How a Helical Minibinder Meets a Salmonella DUF2726 Domain: Questions and Answers

The target is a DUF2726 domain-containing protein from Salmonella enterica, and the binder is a 93-residue helical minibinder. Every structure and outcome here is computed, not measured, so experiments could show different binding effects.

Target sequence: MTSVFKGKLITLLEHTFYSGRDKVTFDYVFAAKMKDAGLSITRKFRVDLENGGYRYVDYLITSSDGDRCAIEVDKSHHRDRSVNKIRRLGNLGIPGFVLLRYGKEPLRYSVDGVDVIRATPFR

Starting binder sequence: NRREIFEELEELFEAYEEIERDPGLTPQVKRELLEFLADNVVDAMVDFAELLRASGASSPEERRRMREFLAVLERHFGPEVMAYIEERARERQ

Predicted structure:
């Protein structure tokens, strides 16, 4: 089942121009963008692993209607750990994707059923 | 891995310098940026602790390497900013 909220969030981020070249500036601009859109963020949302461990996903975005979407932020290309975290959340019914914060062109592809998108580059 | 953690740290060190030297930032914006900086540094601290645990190092070796890691952070951020970072780490617990 395709999440309408995830789709809206991807569309919002694909056409957003981010200022700044580092992760701190990205986080600042990202948080402001989510707040301006009326969305709540939770940094470092816990994801329990099958073998008793846990990891944190970078962001959980929640709409006023209670819809949720998880986002892992990578730089130029996805990391396996990011894809794995998002996949595990998807198995628990929480949609998500990997967001690339840096690059020359918009990009969208999938890895192991996990969407990866590139935000507008910081240049 | 260790290389990735330290590459992230170098980016954070540069971001700190840019925040401190930017005359266009109000004190409130600087504080907000420093909060995000502190959160990212805490993430690196957690990642490093997990790396040490996965390496199979003994408890004394883990503590020694963590102290060395924190000393690197303090040299770059100074004691005032490092105290703020430590406060953010406690808030997460």
């Amino acid at each position: 089942m395709t999440s309408v909220f995830k789709g809206k969030l991807i569309t919002l981020l694909e056409h957003t121009f981010y200022s700044g070249r580092d992760k701190v500036t990205f986080d600042y601009v990202f948080a402001a963008k989510m707040k301006d859109a009326g969305l709540s963020i939770t940094r470092k949302f816990r994801v329990d692993l099958e073998n008793g461990g846990y990891r944190y996903v970078d962001y959980l975005i929640t709409s006023s209607d209670g819809d949720r979407c998880a986002i892992e932020v990578d730089k130029s290309h996805h990391r396996d750990r990011s894809v794995n975290k998002i996949r595990r959340l998807g198995n628990l019914g929480i949609p998500g994707f990997v967001l690339l914060r840096y690059g020359k062109e918009p990009l969208r592809y999938s890895v192991d059923g996990v969407d990866v998108i590139r935000a507008t580059p910081f240049r | 891995n260790r290389r990735e953690i330290f590459e992230e740290l170098e980016e954070l060190f540069e971001a700190y310098e840019e925040i401190e030297r930017d005359p266009g930032l109000t004190p409130q914006v600087k504080r907000e940026l420093l909060e995000f900086l502190a959160d990212n540094v805490v993430d690196a601290m957690v990642d490093f602790a997990e790396l040490l645990r996965a390496s199979g190092a003994s408890s004394p070796e883990e503590r020694r390497r963590m102290r060395e890691f924190l000393a690197v952070l303090e040299r770059h951020f100074g004691p005032e900013v490092m105290a703020y970072i430590e406060e953010r780490a406690r808030e997460r617990q």

How does the starting design sit? Mostly through its first two helices. On helix 1, the binder's E4 and E8 form salt bridges with the target's R79, while E11 pairs with K75 and R101 and touches D22. A15 rests on D22 and V24, and E18 sits near D22, acid beside acid. On helix 2, E32 hydrogen-bonds to Y28, F36 covers D27, Y28 and A31, L37 meets V24, and N40 hydrogen-bonds to K23 and D27. D39 pairs with R43, and D43 with R43 and K44. From helix 4, R92 lies against K44. The target surface is thus rich in positive charge, with a patch around V24, Y28 and A31 that is less polar. Each mutant below is compared with the working design, which changes only when a mutant is predicted to bind better.

Does the E11V/E18D mutant bind the target more or less avidly than the working design? Less avidly, by prediction, so the working design stays. Both positions are on helix 1. E11 had salt bridges with the target's K75 and R101; V11 keeps only the contact with D22. E18 sat near D22, and the shorter D18 touches nothing steadily. A15 also loses V24. Valine has no charge to offer K75 or R101, which probably hurts, though the two replacements were tested together.

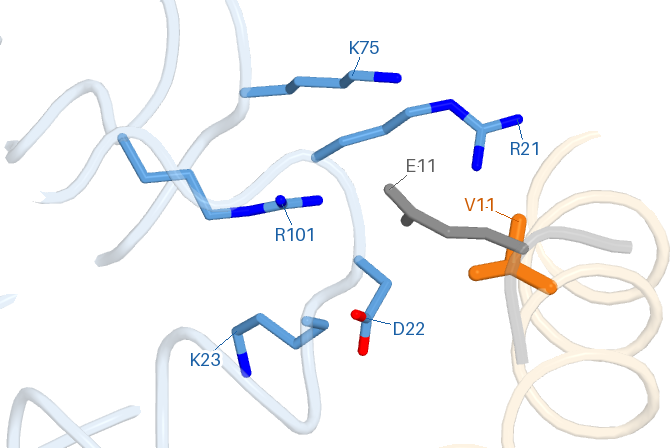
Close-up of E11V, with the old side chain gray, the new one orange, and the target's R21, D22, K23, K75 and R101 blue. Only one of the repeated predictions is pictured each time, with dashes for its possible hydrogen bonds; the text counts only contacts that most of the models share.

Does E32M/D47M, on helix 2, cost anything in binding? No clear cost: predicted binding holds about level, and the working design is kept. M32 still rests on the target's Y28 but loses E32's hydrogen bond. D47 only grazed R81, whereas M47 lies against K44 and Y56. The binder also shifts: E4, E7 and E8 gain salt bridges with K85, R81 and K44, while E11 loses D22 and K75, and D39 loses R43. Gains and losses may roughly cancel.

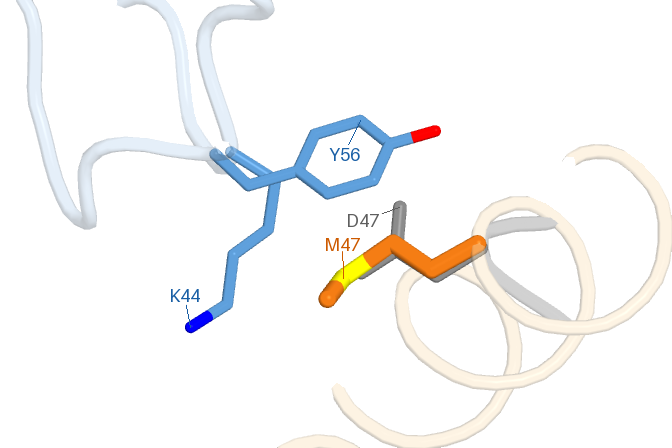
Close-up of D47M, the old binder laid onto the new pose, with the target's K44 and Y56.

If the working design acquires E4Y/F36R, which way should binding move? Far downward, according to the model, and the mutant is dropped. E4, on helix 1, had a salt bridge with the target's R79; F36, on helix 2, covered D27, Y28 and A31. The mutant's placement is too uncertain for its new contacts to be read. A likely problem is that tyrosine cannot supply E4's negative charge, while R36 puts a charge where an aromatic ring lay, but the pair cannot be separated.

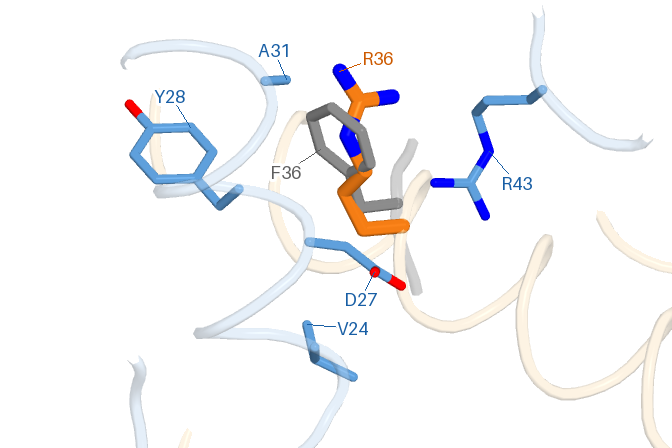
Close-up of F36R with the target's V24, D27, Y28, A31 and R43.

What is the expected outcome of E11Q/D43Y relative to the working design? Severely impaired binding, so nothing is carried forward. E11 paired with the target's K75 and R101, and D43, on helix 2, with R43 and K44. Both replacements are neutral, so neither can form a salt bridge. That fits the predicted loss, although the model finds no dependable position for this mutant and the shares of blame are unknown.

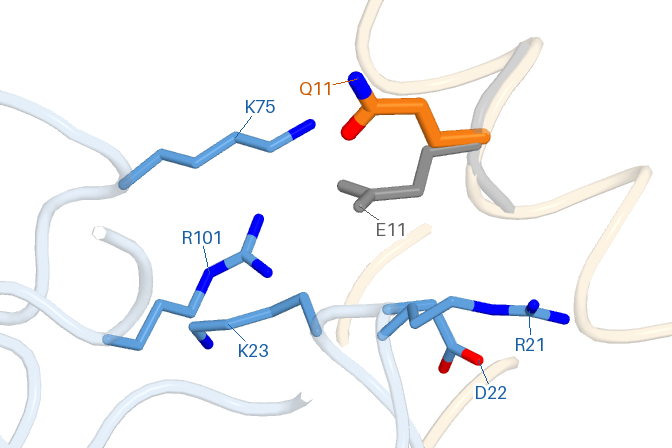
Close-up of E11Q, the variant laid onto the earlier design's pose, with the target's R21, D22, K23, K75 and R101.

Is the E32D/F36P mutant a poorer binder than the working design? Yes, much poorer by prediction, and the working design stands. On helix 2, E32 hydrogen-bonded to the target's Y28, and F36 covered D27, Y28 and A31. Proline disrupts helices and lacks the aromatic ring, a plausible reason for the fall. D32 keeps the acid but is shorter. With no reliable bound arrangement, the model cannot show what either new residue does.

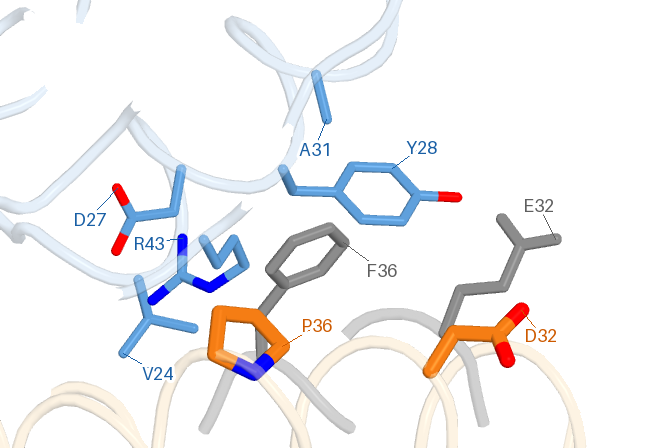
Close-up of F36P and E32D with the target's V24, D27, Y28, A31 and R43.

Would I19L/L37M hurt the binder's grip? Probably yes: the model leans toward weaker binding, without certainty, and the mutant is not adopted. I19, on helix 1, only grazed the target's V24, and L19 has no lasting contact. L37, on helix 2, rested on V24, and M37 still does. All four side chains are nonpolar, and the contacts barely change, so they give little explanation.

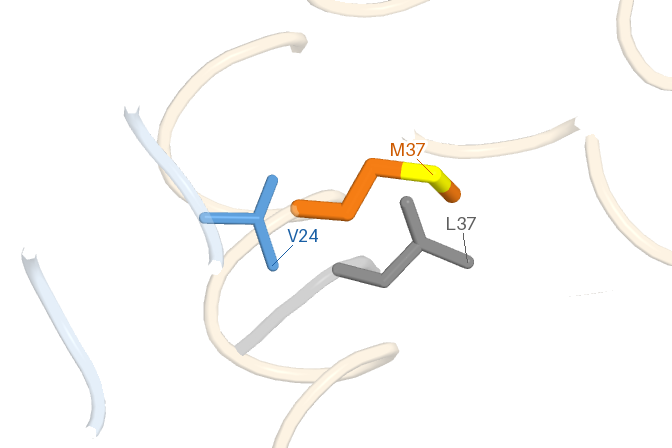
Close-up of L37M with the target's V24.

Does the E8Y/N40I mutant bind more or less avidly? Far less avidly, the model predicts, and the working design is unchanged. E8 had a salt bridge with the target's R79 from helix 1; N40 hydrogen-bonded to K23 and D27 from helix 2. Tyrosine lacks the acid's charge, and isoleucine's side chain cannot hydrogen-bond. Either loss could matter, but the new pose is not trustworthy enough to tell.

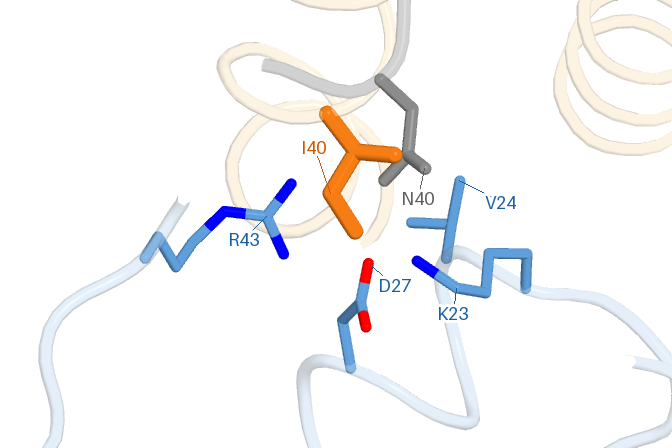
Close-up of N40I, the variant laid onto the earlier design's pose, with the target's K23, V24, D27 and R43.

Does E8L/E50M cost anything in binding? Yes, a large predicted loss, so both replacements are set aside. E8 again gives up its salt bridge with the target's R79, this time to an oily leucine. E50, near the end of helix 2, made only slight contact with R55. Removing two negative charges from a binder facing arginines probably works against it, but the model cannot settle on a binding position.

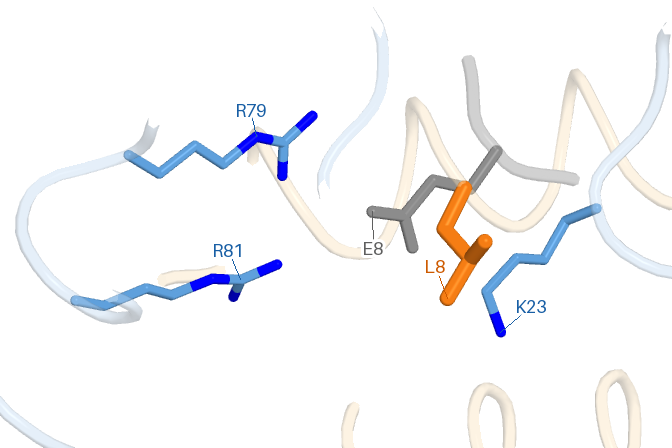
Close-up of E8L, the variant laid onto the earlier design's pose, with the target's K23, R79 and R81.

If the working design takes on F36Y/D47I, where does binding go? Downward, most likely, and the design stays as it was. Y36 keeps the target's D27 and Y28 and gains a hydrogen bond to R43, but loses A31. I47 now lies against K44 and Y56, where D47 had only grazed R81. The binder shifts as well: E4 and E7 find new partners in R81 and K85, but E11 loses D22, K75 and R101. Losing E11's charge pairs may outweigh the gains.

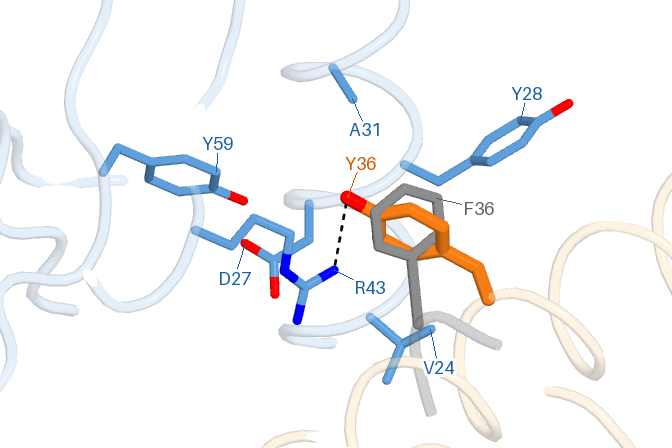
Close-up of F36Y with the target's V24, D27, Y28, A31, R43 and Y59.

What is the expected outcome of E14R/R92L? Likely improved binding, and this mutant becomes the working design. Position 14, on helix 1, has no steady contact before or after. On helix 4, R92 lay against the target's K44; L92 touches both K44 and Y56, and its backbone hydrogen-bonds to Y56. V29 also reaches Y28, and Q93's backbone bonds to Y54, while R88 comes near the similarly charged R43. Leucine plausibly suits this spot because it removes a positive charge beside K44 and offers an oily surface to Y56, though E14R was changed too.

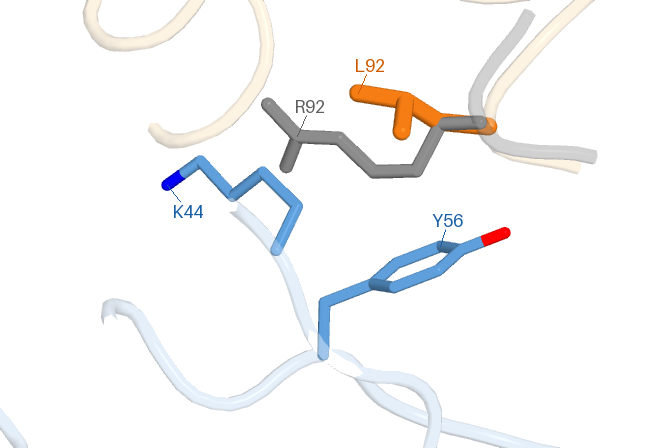
Close-up of R92L, the old binder laid onto the new pose, with the target's K44 and Y56.

Is the I19V mutant, a single replacement on helix 1, a poorer binder than the new working design? Yes, far poorer in the prediction, so I19 stays. Isoleucine only brushed the target's V24, and the slightly smaller valine has no steady contact. Elsewhere, Q93's backbone loses its hydrogen bond to Y54. These changes look too small to explain so large a drop.

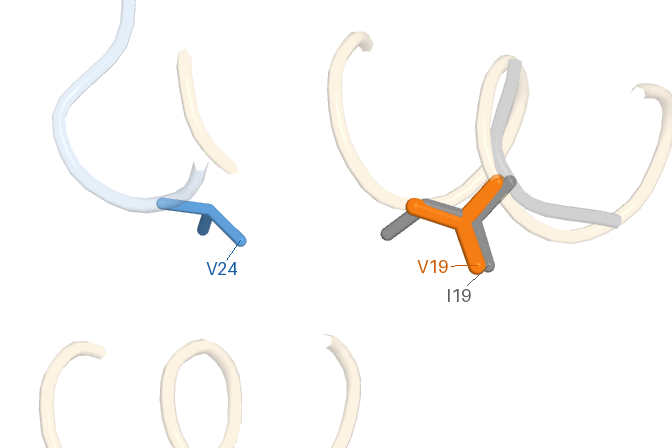
Close-up of I19V with the target's V24.

Would F36M/D39E weaken the grip? Yes, by a wide predicted margin, and it is not kept. In the current pose F36 touches the target's D27, Y28 and R43; M36 loses Y28. D39 paired with R43 and touched K44, but E39 merely rests on R43. E32 gains a hydrogen bond to Y28 and D47 touches R81, yet E11 loses its bond to K23's backbone, A15 loses V24, and V29 loses Y28. Methionine lacks the ring that faced Y28, a possible part of the cause, alongside the lost charge pair.

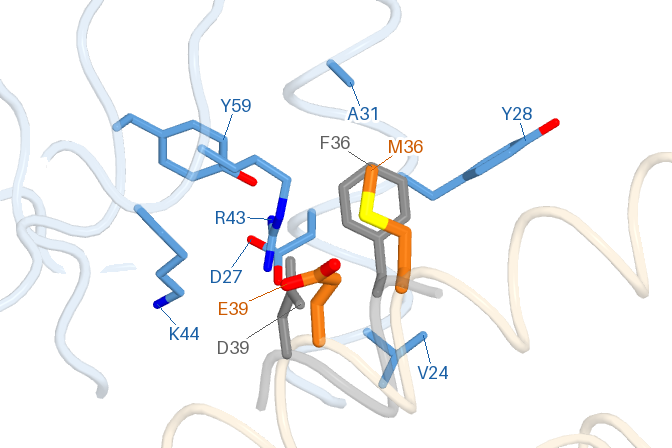
Close-up of F36M and D39E with the target's V24, D27, Y28, A31, R43, K44 and Y59.

Does the A15M mutant bind more or less avidly? Far less avidly, by prediction, and alanine is retained. M15 still touches the target's D22 and V24, as A15 did on helix 1. What changes is its neighbor: E11 loses its hydrogen bond to K23's backbone and its salt bridge with K75. E18 also moves away from D22. Methionine is much larger than alanine, so crowding may disturb E11's contacts.

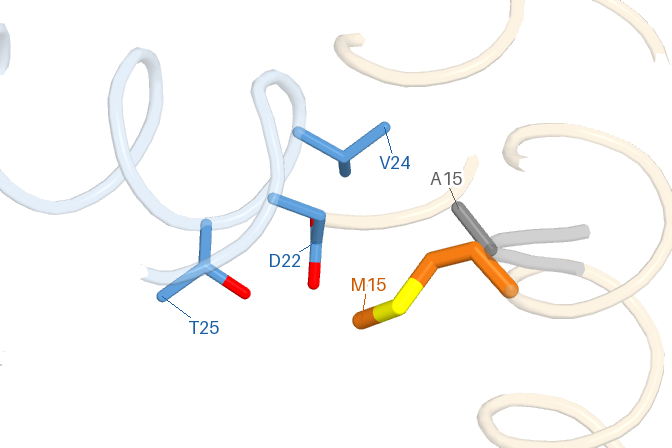
Close-up of A15M with the target's D22, V24 and T25.

Does E11Q, now made alone, cost anything? Yes, binding is predicted to weaken, and E11 remains. E11 touches the target's D22, hydrogen-bonds to K23's backbone and pairs with K75 and R101. Q11 only grazes K75. D39 gains a contact with R43, but A15 and L33 both lose V24. Glutamine is close to glutamate in size but neutral, so this result points to the value of the negative charge itself.

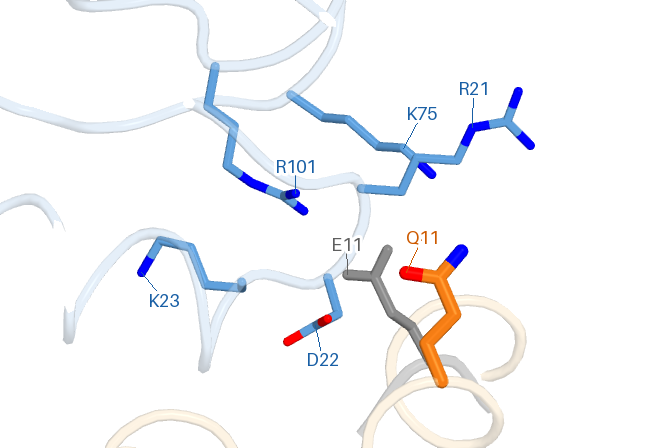
Close-up of E11Q with the target's R21, D22, K23, K75 and R101.

If the working design acquires S59G/R88E, which way does binding move? Downward, the model suggests, so neither replacement is carried forward. Position 59, on helix 3, has no steady contact in either version. R88, on helix 4, sat near the target's R43, positive beside positive; E88 touches nothing steadily. L92 loses K44. Reversing the charge at 88 might have been expected to help near R43, and the contacts do not fully explain why it fails to.

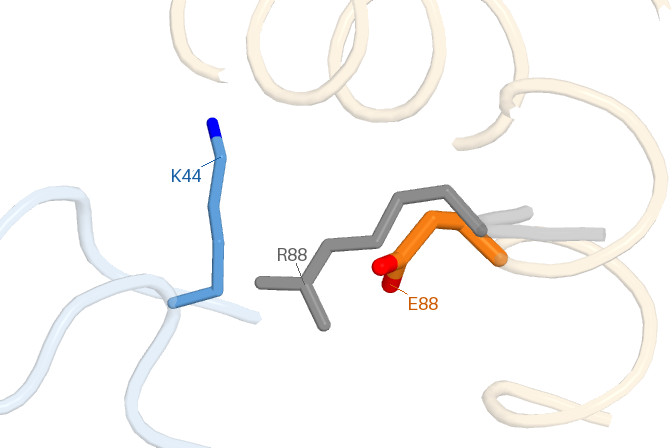
Close-up of R88E with the target's K44.

What is the expected outcome of E11Q/N40L? Strongly impaired binding, and the working design holds its place. E11 gives up the charge that pairs with the target's K75 and R101, and N40 gives up hydrogen bonds to K23 and D27. Leucine cannot replace those bonds. The predicted drop is larger than for E11Q alone, which suggests that N40L adds harm, although no clear pose emerges to show how.

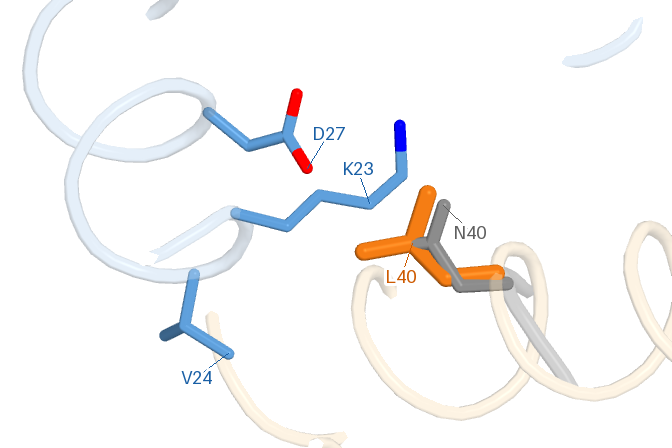
Close-up of N40L with the target's K23, V24 and D27.

Is the E18R/D47Q mutant a poorer binder? No, it is predicted to be a better one, and it becomes the working design. On helix 1, E18 sat near the target's D22, two acids together; R18 forms a salt bridge with D22 instead. On helix 2, D47 had a salt bridge with R81, and Q47 only grazes R79 and R81. Turning a repulsion into an attraction at D22 probably outweighs the loss at R81, but the replacements came as a pair.

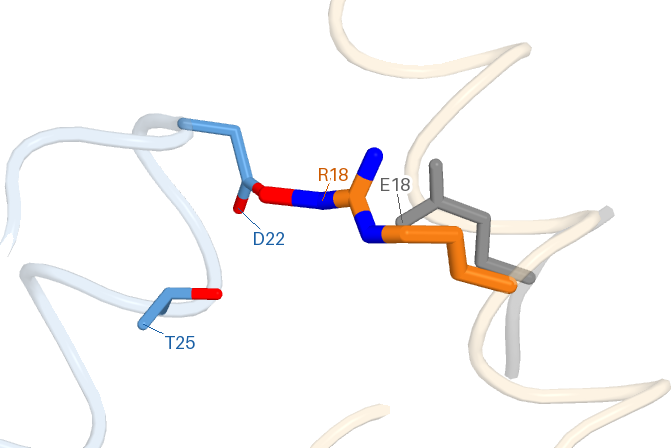
Close-up of E18R with the target's D22 and T25.

Would E8D, a single replacement on helix 1, hurt the grip? No, it should improve it, and D8 joins the working design. In the current pose E8 barely reached the target's R79, while D8 forms salt bridges with both R79 and R81. E4 also gains contact with R79. Aspartate keeps the negative charge on a shorter side chain, which seems to suit this pair of arginines.

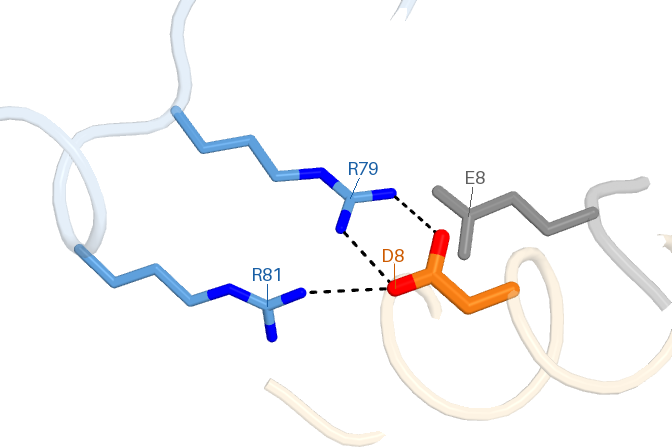
Close-up of E8D with the target's R79 and R81.

The last working design is the overall best, predicted to bind far better than the start. It carries E8D, E14R, E18R, D47Q and R92L.

Final binder sequence: NRREIFEDLEELFRAYERIERDPGLTPQVKRELLEFLADNVVDAMVQFAELLRASGASSPEERRRMREFLAVLERHFGPEVMAYIEERARELQ

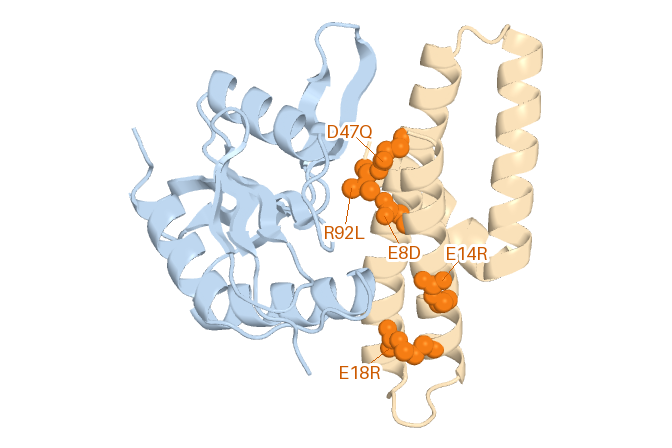
The whole final complex, with the target pale blue, the binder pale orange, and the side chains that differ from the start as orange spheres.

What does this target want from a binder? Above all, the predictions favor negative charge facing its lysines and arginines. Position 11 is the clearest case: glutamate pairs with K75 and R101, and every mutant lacking it is predicted to be worse, including glutamine alone. Position 8 also favors an acid, with aspartate ahead of glutamate in the latest pose; tyrosine and leucine fell in paired tests. D39 and D43 serve R43 and K44, though their replacements were never tested alone.

The target's D22 is an exception, an acid that appears to favor a positive partner, as with R18. Nearby, position 15 favors small alanine over methionine. At position 36, phenylalanine is favored over arginine, proline, tyrosine and methionine, always in paired tests, which suggests an aromatic, nonpolar side chain beside Y28. N40 should probably keep its ability to hydrogen-bond to K23 and D27, since isoleucine and leucine both came with large predicted losses. Leucine at 92 seems to suit K44 and Y56.

What should be avoided? Neutral or oily side chains in place of the acids at 8 and 11, bulk at 15, and a charge or proline at 36. Some cases stay open: I19 matters more than its faint contact suggests, and position 47 gives no clear rule, because its replacements always came with others.